The starting design was a 67-residue minibinder set against a bacterial target, the Activator of Hsp90 ATPase homologue 1/2-like C-terminal domain-containing protein.

Target: MNPRSTIHTQFVIEREFPASPARTFRAWSNPEAKRRWFVCHDDMANTGYELDFRPGGNELNRVVTPAGTVHLFQARFFDVVPEQRIVYAYDMHVDERHLSISLATVEFEAGGAGTRMRFTEQVVFLDGYQDREERIRGTELGLDRLALLLHEPAAAH

Starting binder: MKYKVTVTFLIDNKLYRIVRKGNPDYKDGRFGLSKELIKEIEEEAKSKSKDGKYEFINYSRREEIEE

Here is the predicted structure of the unmutated complex.
Amino acid sequence: MNPRSTIHTQFVIEREFPASPARTFRAWSNPEAKRRWFVCHDDMANTGYELDFRPGGNELNRVVTPAGTVHLFQARFFDVVPEQRIVYAYDMHVDERHLSISLATVEFEAGGAGTRMRFTEQVVFLDGYQDREERIRGTELGLDRLALLLHEPAAAH
Amino acid sequence: MKYKVTVTFLIDNKLYRIVRKGNPDYKDGRFGLSKELIKEIEEEAKSKSKDGKYEFINYSRREEIEE
Repeated sequence: MNPRSTIHTQFVIEREFPASPARTFRAWSNPEAKRRWFVCHDDMANTGYELDFRPGGNELNRVVTPAGTVHLFQARFFDVVPEQRIVYAYDMHVDERHLSISLATVEFEAGGAGTRMRFTEQVVFLDGYQDREERIRGTELGLDRLALLLHEPAAAH
Repeated sequence: MKYKVTVTFLIDNKLYRIVRKGNPDYKDGRFGLSKELIKEIEEEAKSKSKDGKYEFINYSRREEIEE
């Protein structure tokens, strides 16, 4: 067991998507769209996903690995400006370990032929979990799925 | 300030990621990549394709905190 500790860090990821700001924002705000890109993995079973997309609303994503390990994402939205900004706080548990608490800010503006999105996260890692690069990689992989969702033709079957 | 820039392509139905260091002072490029570097990245993507086809998917730019 690691000693009690906190490690604070932050990162910023910028993306440019070929979709309009309205479509890009809807991928965050619409539960069916968000579920498609945010809830992941052929080798994990989702046992609960909820999205109440409003200031004061919550998001929950609970997945279970083949080994039976439970990953729990829990968020609360604090600020929403339609098509422009989302601010939320979230934490991560793996089984009974509380790994981290984060503040995340997502900003959207028209840019290039579509939307420029800026994702900013401040995070505190708890009690020996401190792999900043793993957190960034996980976030980038999720945003890759968002990019693929936004790349799909509208009449996709 | 340094940037890690990832350019993602779809090649032969698989994602292919090309990572470079970017410089935010470049004005004639994109996401801190110079025009010359973007050309090199596209040539690398094309070289990984069996038929020379590749699709651009996304830019991702990340600032490096530890300077």

The binder's third strand lay alongside a target strand, with binder Arg61 pairing backbone to backbone with target Glu14. Its side chains also reached the target's helical residues, while a binder loop carrying Arg30 and Phe31 rested against the target strand. Every structure here was computed, and every gain, loss or tie is an estimate rather than a measurement. Each step mutated the template, the best design so far.

## Step 1: Position 31

Phe31→Ile replaced the loop ring that lay against target Glu14, Arg15, Glu16 and Arg116. Probably, it left the binder holding the target just as tightly, and the template was kept. Ile31 made no lasting contact, which suggested that the ring's packing had contributed little.

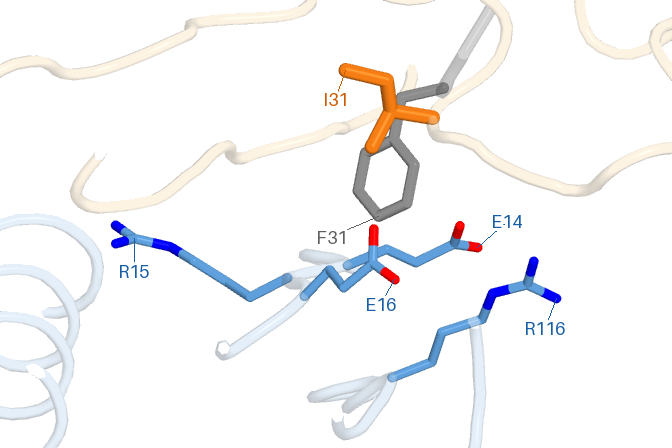
Phe31→Ile beside target Glu14, Arg15, Glu16 and Arg116, with the old side chain gray, the new one orange and target residues blue. In every panel, a dashed line is a polar contact in that particular model; some don't hold up in repeat predictions, and the text doesn't count them.

## Step 2: Positions 14 and 55

Lys14→Thr/Glu55→Asp changed a binder lysine with no steady contact and a glutamate hydrogen-bonded to target His151. The pair likely left complex formation unaffected and was not adopted. Thr14 stayed out of contact, and the shorter Asp55 touched His151 without the bond, while binder Asn58 lost some contacts. Those interactions seemed dispensable.

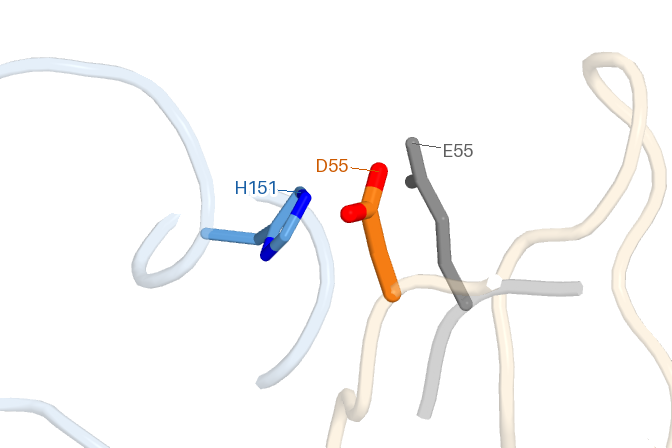
Glu55→Asp beside target His151.

## Step 3: Positions 31 and 61

Phe31→Ser/Arg61→Asp removed the loop ring and the arginine that formed a salt bridge with target Glu14. Here, predicted binding got much worse, and the template stood. No reliable pose emerged. An aspartate might have repelled Glu14, but its effect could not be separated from the serine's.

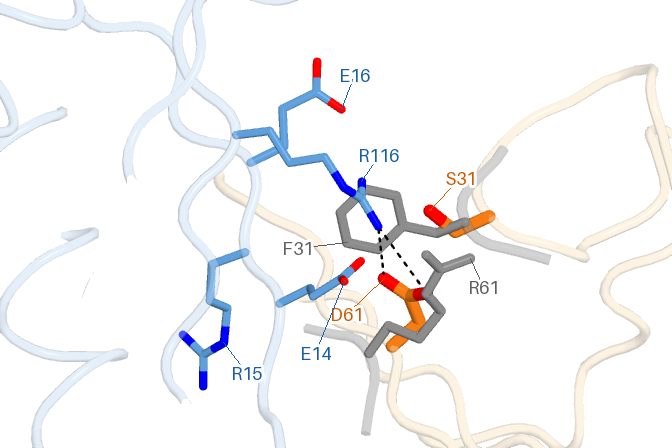
Phe31→Ser/Arg61→Asp with target Glu14, Arg15, Glu16 and Arg116.

## Step 4: Positions 58 and 61

Asn58→Arg/Arg61→Leu again changed the partner of target Glu14, along with an asparagine that hydrogen-bonded to target Arg15 and the Glu16 backbone and touched Phe17 and Ala147. Probably, the binder held far less tightly, so both were discarded. It could not be placed with confidence. Arg58 may have crowded and repelled target Arg15, and leucine offered Glu14 no polar side chain.

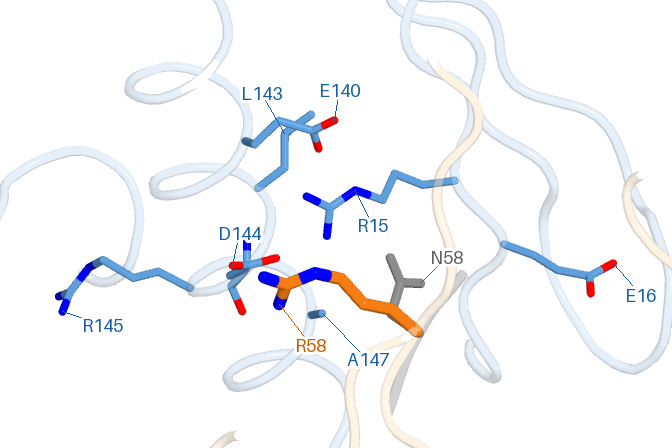
Asn58→Arg laid onto the earlier design's pose, near target Arg15, Glu140, Asp144 and Ala147.

## Step 5: Positions 58 and 65

Asn58→Ser/Ile65→Leu shortened the same asparagine and swapped an isoleucine that grazed target Arg132. This likely made little difference to complex formation, and the template stayed. Ser58 retained only target Phe17, while Leu65 settled against Arg132. Either the asparagine's bonds were worth little or the leucine compensated.

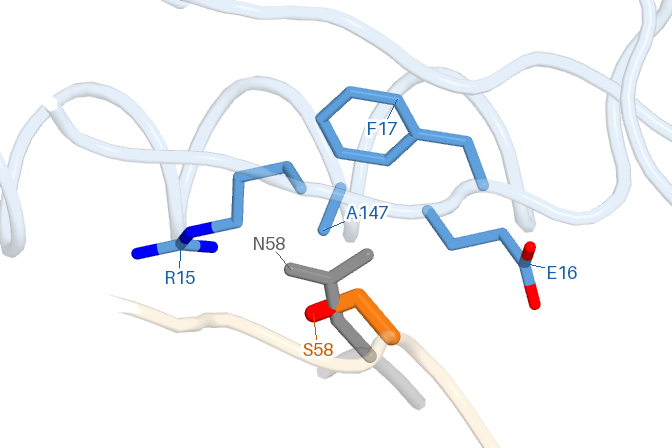
Asn58→Ser with target Arg15, Glu16, Phe17 and Ala147.

## Step 6: Positions 57 and 61

Ile57→Gln/Arg61→His altered the isoleucine resting on target Ala147 and His151 and the arginine paired with target Glu14. With this pair, predicted binding got much worse, and neither was kept. The pose was too uncertain to read. Losing nonpolar packing on the helix, the salt bridge, or both could have been responsible.

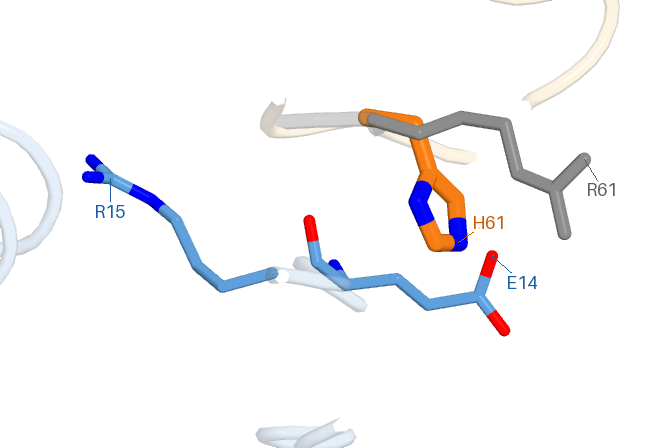
Arg61→His laid onto the earlier design's pose, beside target Glu14 and Arg15.

## Step 7: Positions 62 and 63

Arg62→Gly/Glu63→Ser removed an arginine that bridged to target Glu133 and touched Ile136, though it sat near the like-charged Arg132, and a glutamate that brushed target Val12. Probably, the binder held less tightly, and the template remained. No dependable pose was found. Glycine gave up the salt bridge and may also have loosened the strand.

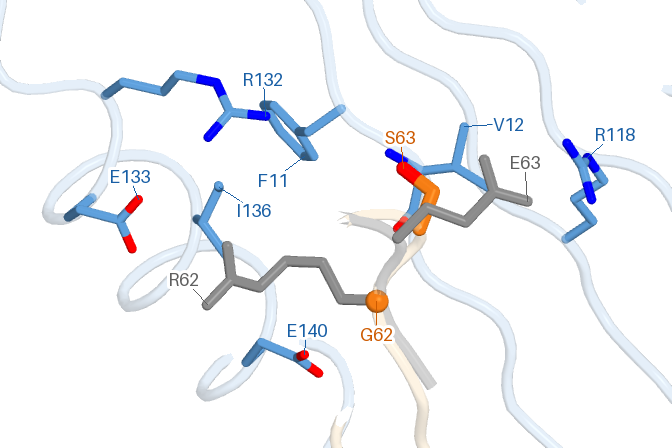
Arg62→Gly/Glu63→Ser near target Val12, Arg132, Glu133, Ile136 and Glu140.

## Step 8: Positions 58 and 66

Asn58→Met/Glu66→Pro replaced the asparagine bonded to target Arg15 and Glu16, plus a loop glutamate with no steady contact. The pair likely favored complex formation and became the template.

Met58 packed against target Arg15, Phe17, Asp144 and Ala147, while Pro66 made no lasting contact. Binder Ser60 lost its hydrogen bonds, but Phe56 reached target Pro18, Arg62 bridged to target Glu140, and Glu63 paired its backbone with target Val12. Methionine may have filled the space between strand and helix better, although proline could have helped by stiffening the tail.

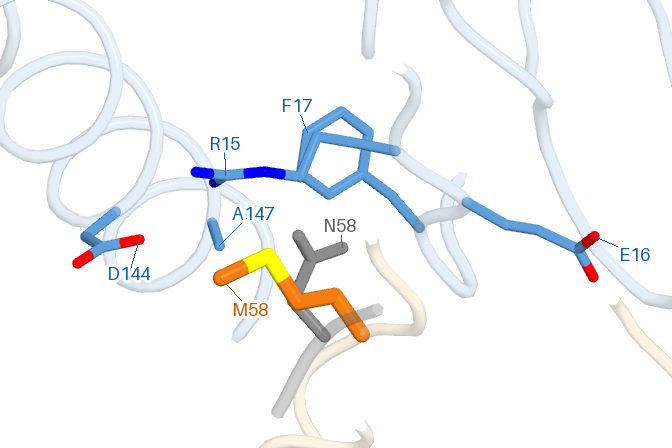
Asn58→Met with target Arg15, Glu16, Phe17, Asp144 and Ala147.

## Step 9: Positions 31 and 56

Phe31→Leu/Phe56→Leu exchanged the loop ring lying across target Glu14, Arg15, Glu16 and Arg116 and the ring touching target Pro18. This time, predicted binding got better, and both were carried forward. Leu31 kept those neighbors except Glu16, and Leu56 still met Pro18. Smaller side chains may have seated more easily, but the contacts did not explain the gain.

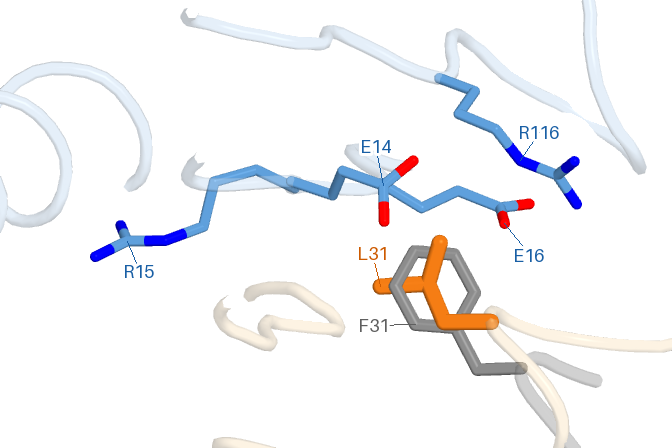
Phe31→Leu with target Glu14, Arg15, Glu16 and Arg116.

## Step 10: Position 63

Glu63→Ala trimmed a residue that paired its backbone with target Val12 and touched Val12 and Glu14, its negative charge close to that of Glu14. Probably, it left the binder holding more tightly, and it joined the template. Ala63 preserved the pairing and packing, and binder Arg62 no longer sat close to target Arg137. This mutation came alone, so it earned the credit, most plausibly by relieving repulsion.

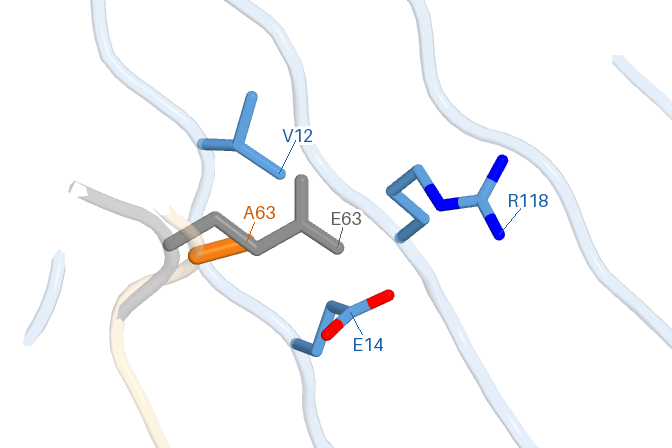
Glu63→Ala with target Val12, Glu14 and Arg118.

## Step 11: Positions 58 and 65

Met58→Ser/Ile65→Leu replaced the methionine lying between the target's strand and helix and an isoleucine now resting on target Gln10 and Val12. The pair likely disfavored complex formation strongly and was dropped.

Ser58 bonded to target Arg15 and touched Phe17 but missed Asp144 and Ala147, and Leu65 only skimmed the target. Binder Ser60 regained hydrogen bonds, yet Ala63 lost target Val12 and Leu56 lost target Pro18. The same residues had been neutral in step 5, presumably because that template had less to lose.

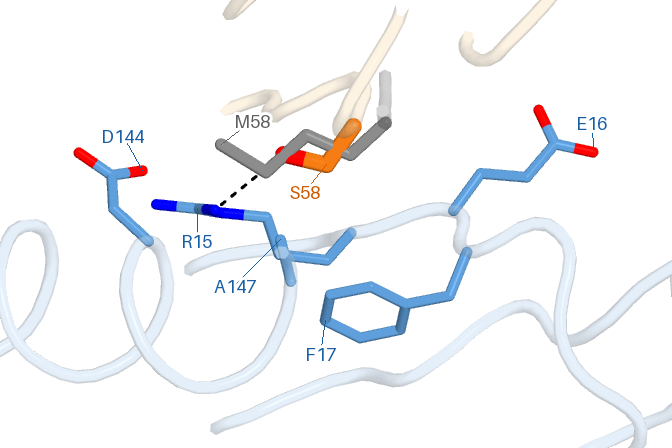
Met58→Ser with target Arg15, Glu16, Phe17, Asp144 and Ala147.

## Step 12: Positions 62 and 63

Arg62→Phe/Ala63→Val changed the arginine bridging to target Glu133 and Glu140 and the alanine against target Val12 and Glu14. For this pair, predicted binding got much worse, leaving the template in place. Val63 kept the alanine's contacts, while Phe62 packed on target Phe11, Ile13 and Ile136. The added nonpolar contact apparently could not replace the salt bridges, though valine's bulk may also have mattered.

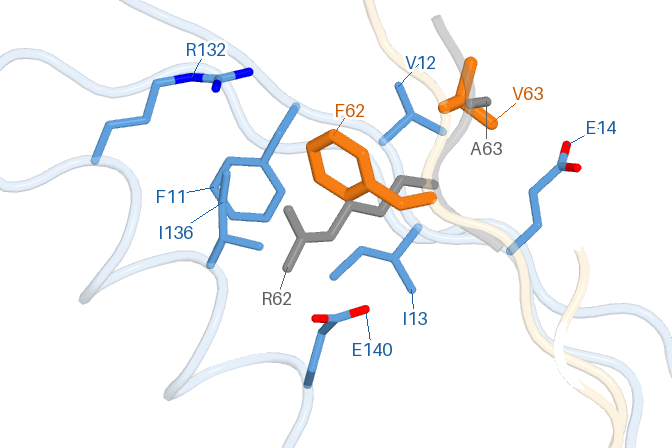
Arg62→Phe/Ala63→Val near target Phe11, Val12, Ile13, Glu14, Ile136 and Glu140.

## Step 13: Positions 31 and 62

Leu31→Phe/Arg62→Tyr replaced the leucine on target Glu14, Arg15 and Arg116 and the same bridging arginine. Probably, the binder held far less tightly, and neither was retained. Phe31 regained target Glu16, and Tyr62 bonded to target Arg132 and touched Ile136, but binder Leu56 and Ala63 lost packing. The missing salt bridges were again a plausible cause, alongside the partial reversal of step 9.

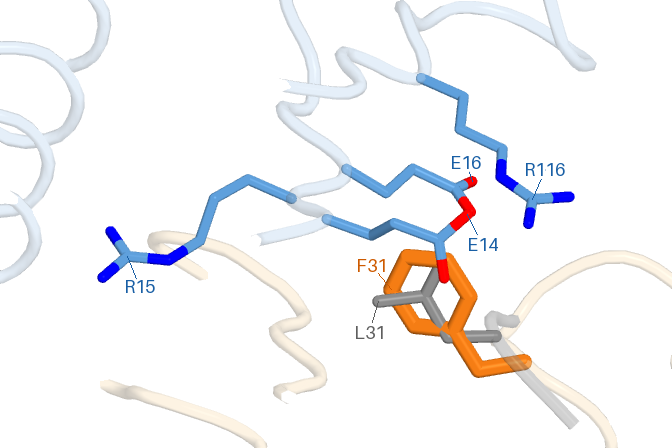
Leu31→Phe with target Glu14, Arg15, Glu16 and Arg116.

## Step 14: Positions 56 and 58

Leu56→Lys/Met58→Trp changed the leucine on target Pro18 and the methionine beside target Phe17 and Ala147. This likely disfavored complex formation sharply, and the template held. No trustworthy pose resulted. Tryptophan may have been too bulky for the space, and lysine a poor match for the nonpolar proline.

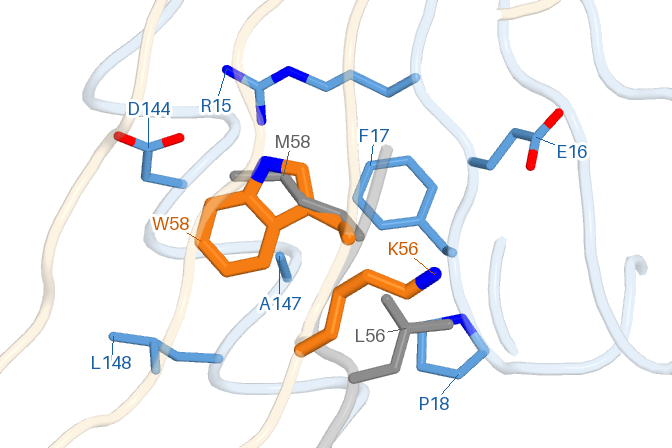
Leu56→Lys/Met58→Trp near target Arg15, Phe17, Pro18, Asp144 and Ala147.

## Step 15: Positions 59 and 65

Tyr59→Leu/Ile65→Ala altered a tyrosine that lay on target Glu16 and paired with its backbone, plus the isoleucine on target Gln10 and Val12. In this case, predicted binding got worse, and both were set aside. Leu59 kept only the backbone pairing, and Ala65 made only glancing contact. Binder Leu56 and Ile57 also lost contact with target Pro18 and Leu148, respectively. Thinner packing along the strand was the likely cost.

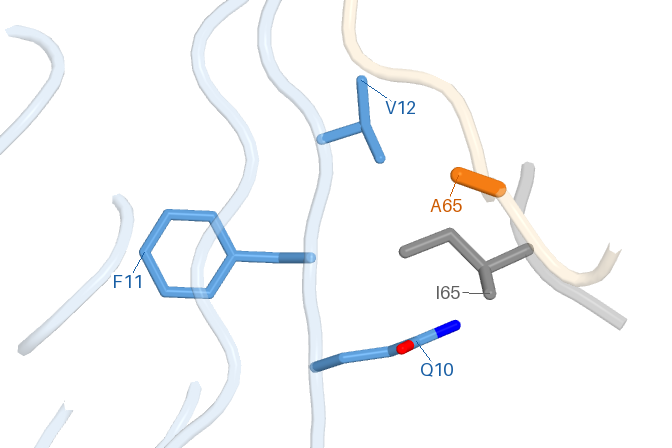
Ile65→Ala with target Gln10, Phe11 and Val12.

## Step 16: Positions 30 and 61

Arg30→Leu/Arg61→Lys replaced the arginines that formed salt bridges with target Glu16 and Glu14, respectively. Probably, the binder held far less tightly, so the template was unchanged. Its placement became uncertain. Keeping a positive charge at 61 was not enough. Leucine may have suited Glu16 poorly, or lysine may have missed arginine's hydrogen-bonding geometry.

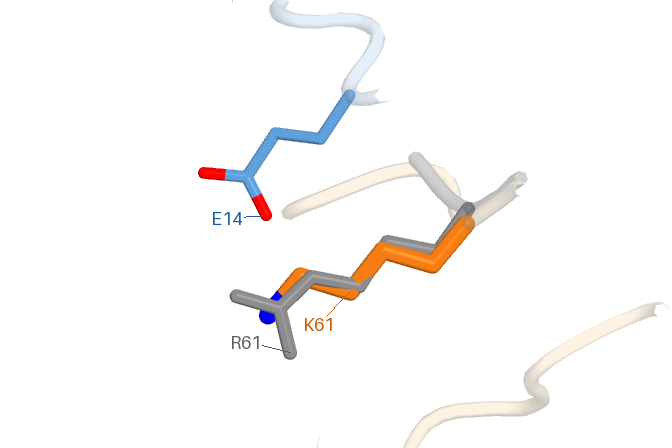
Arg61→Lys beside target Glu14.

## Step 17: Positions 30 and 58

Arg30→Ser/Met58→Gln changed the arginine bridging to target Glu16 and the methionine packed on target Arg15, Phe17, Asp144 and Ala147. The pair likely favored complex formation and became the template.

Ser30 hydrogen-bonded to Glu16. Gln58 still packed on Arg15, Phe17 and Ala147 and added hydrogen bonds to Arg15 and Asp144. Glutamine seemed to combine methionine's reach with a polar tip suited to the charged rim, although the serine may have shared the credit.

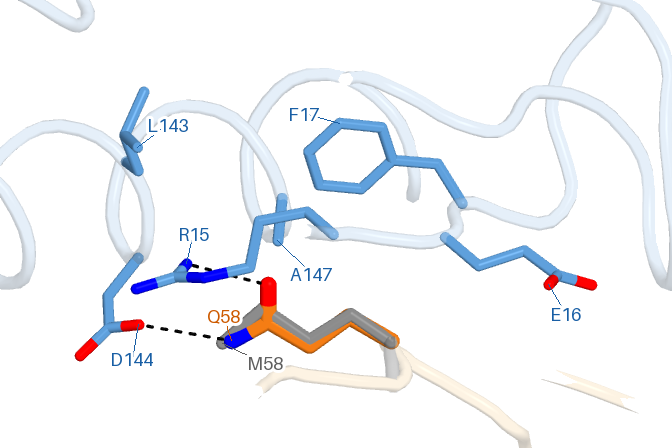
Met58→Gln with target Arg15, Phe17, Leu143, Asp144 and Ala147.

## Step 18: Positions 61 and 65

Arg61→Asn/Ile65→Val replaced the salt-bridge partner of target Glu14 and the isoleucine on target Gln10 and Val12. Here, predicted binding stayed about where it was, and so did the template. Asn61 kept the backbone pairing and hydrogen-bonded to Glu14. Val65 added target Phe11, and binder Pro66 gained a backbone bond to Gln10. A charge at 61 thus seemed optional, at least with these compensations.

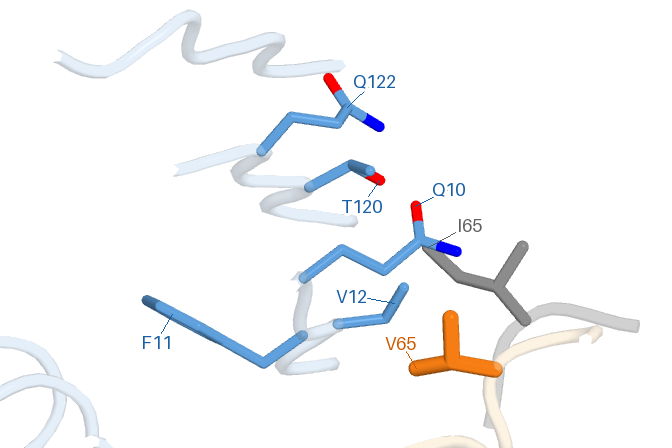
Ile65→Val near target Gln10, Phe11 and Val12.

## Step 19: Position 59

Tyr59→Phe removed the hydroxyl from the ring lying on target Glu16. Probably, the binder held just as tightly, and the tyrosine stayed. Phe59 preserved both packing and backbone pairing, suggesting that the hydroxyl added little.

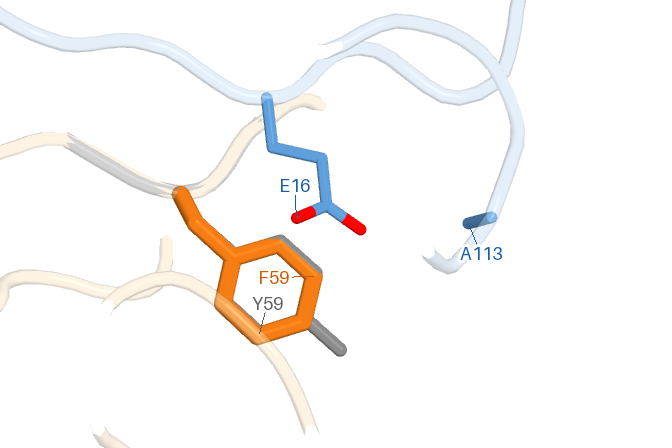
Tyr59→Phe with target Glu16 and Ala113.

## What the target wanted

The best design came from step 17 and carried Arg30→Ser/Phe31→Leu/Phe56→Leu/Asn58→Gln/Glu63→Ala/Glu66→Pro. It was predicted to bind far better than the start, with a confidently modelled interface.

Final binder: MKYKVTVTFLIDNKLYRIVRKGNPDYKDGSLGLSKELIKEIEEEAKSKSKDGKYELIQYSRRAEIPE

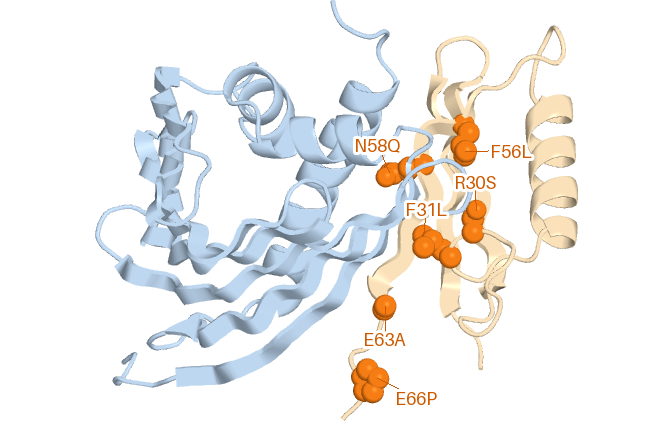
The whole final complex, with the target pale blue, the binder pale orange and side chains that differ from the start as orange spheres.

The predictions favored a binder strand whose backbone at 59, 61 and 63 paired with target Glu16, Glu14 and Val12. Position 58 did best with a medium-length, unbranched side chain, especially glutamine reaching target Arg15 and Asp144. Position 62 favored arginine, facing target Glu133 and Glu140, and 63 favored a small, uncharged alanine beside target Glu14. At 61, arginine or asparagine served as the polar partner for Glu14.

Around these sat nonpolar packing from binder Leu31, Leu56 and Ile57, an aromatic ring at 59, and isoleucine or valine at 65, while Ser30 supplied a hydrogen bond to target Glu16.

The predictions argued against an acid at 63, glycine or aromatic rings at 62, and tryptophan, arginine or a return to serine at 58. Aspartate, leucine, histidine and lysine at 61 also appeared only in poorly predicted binders. Apart from the acid at 63, these warnings came from paired mutations, so the blame on any one residue remained an inference.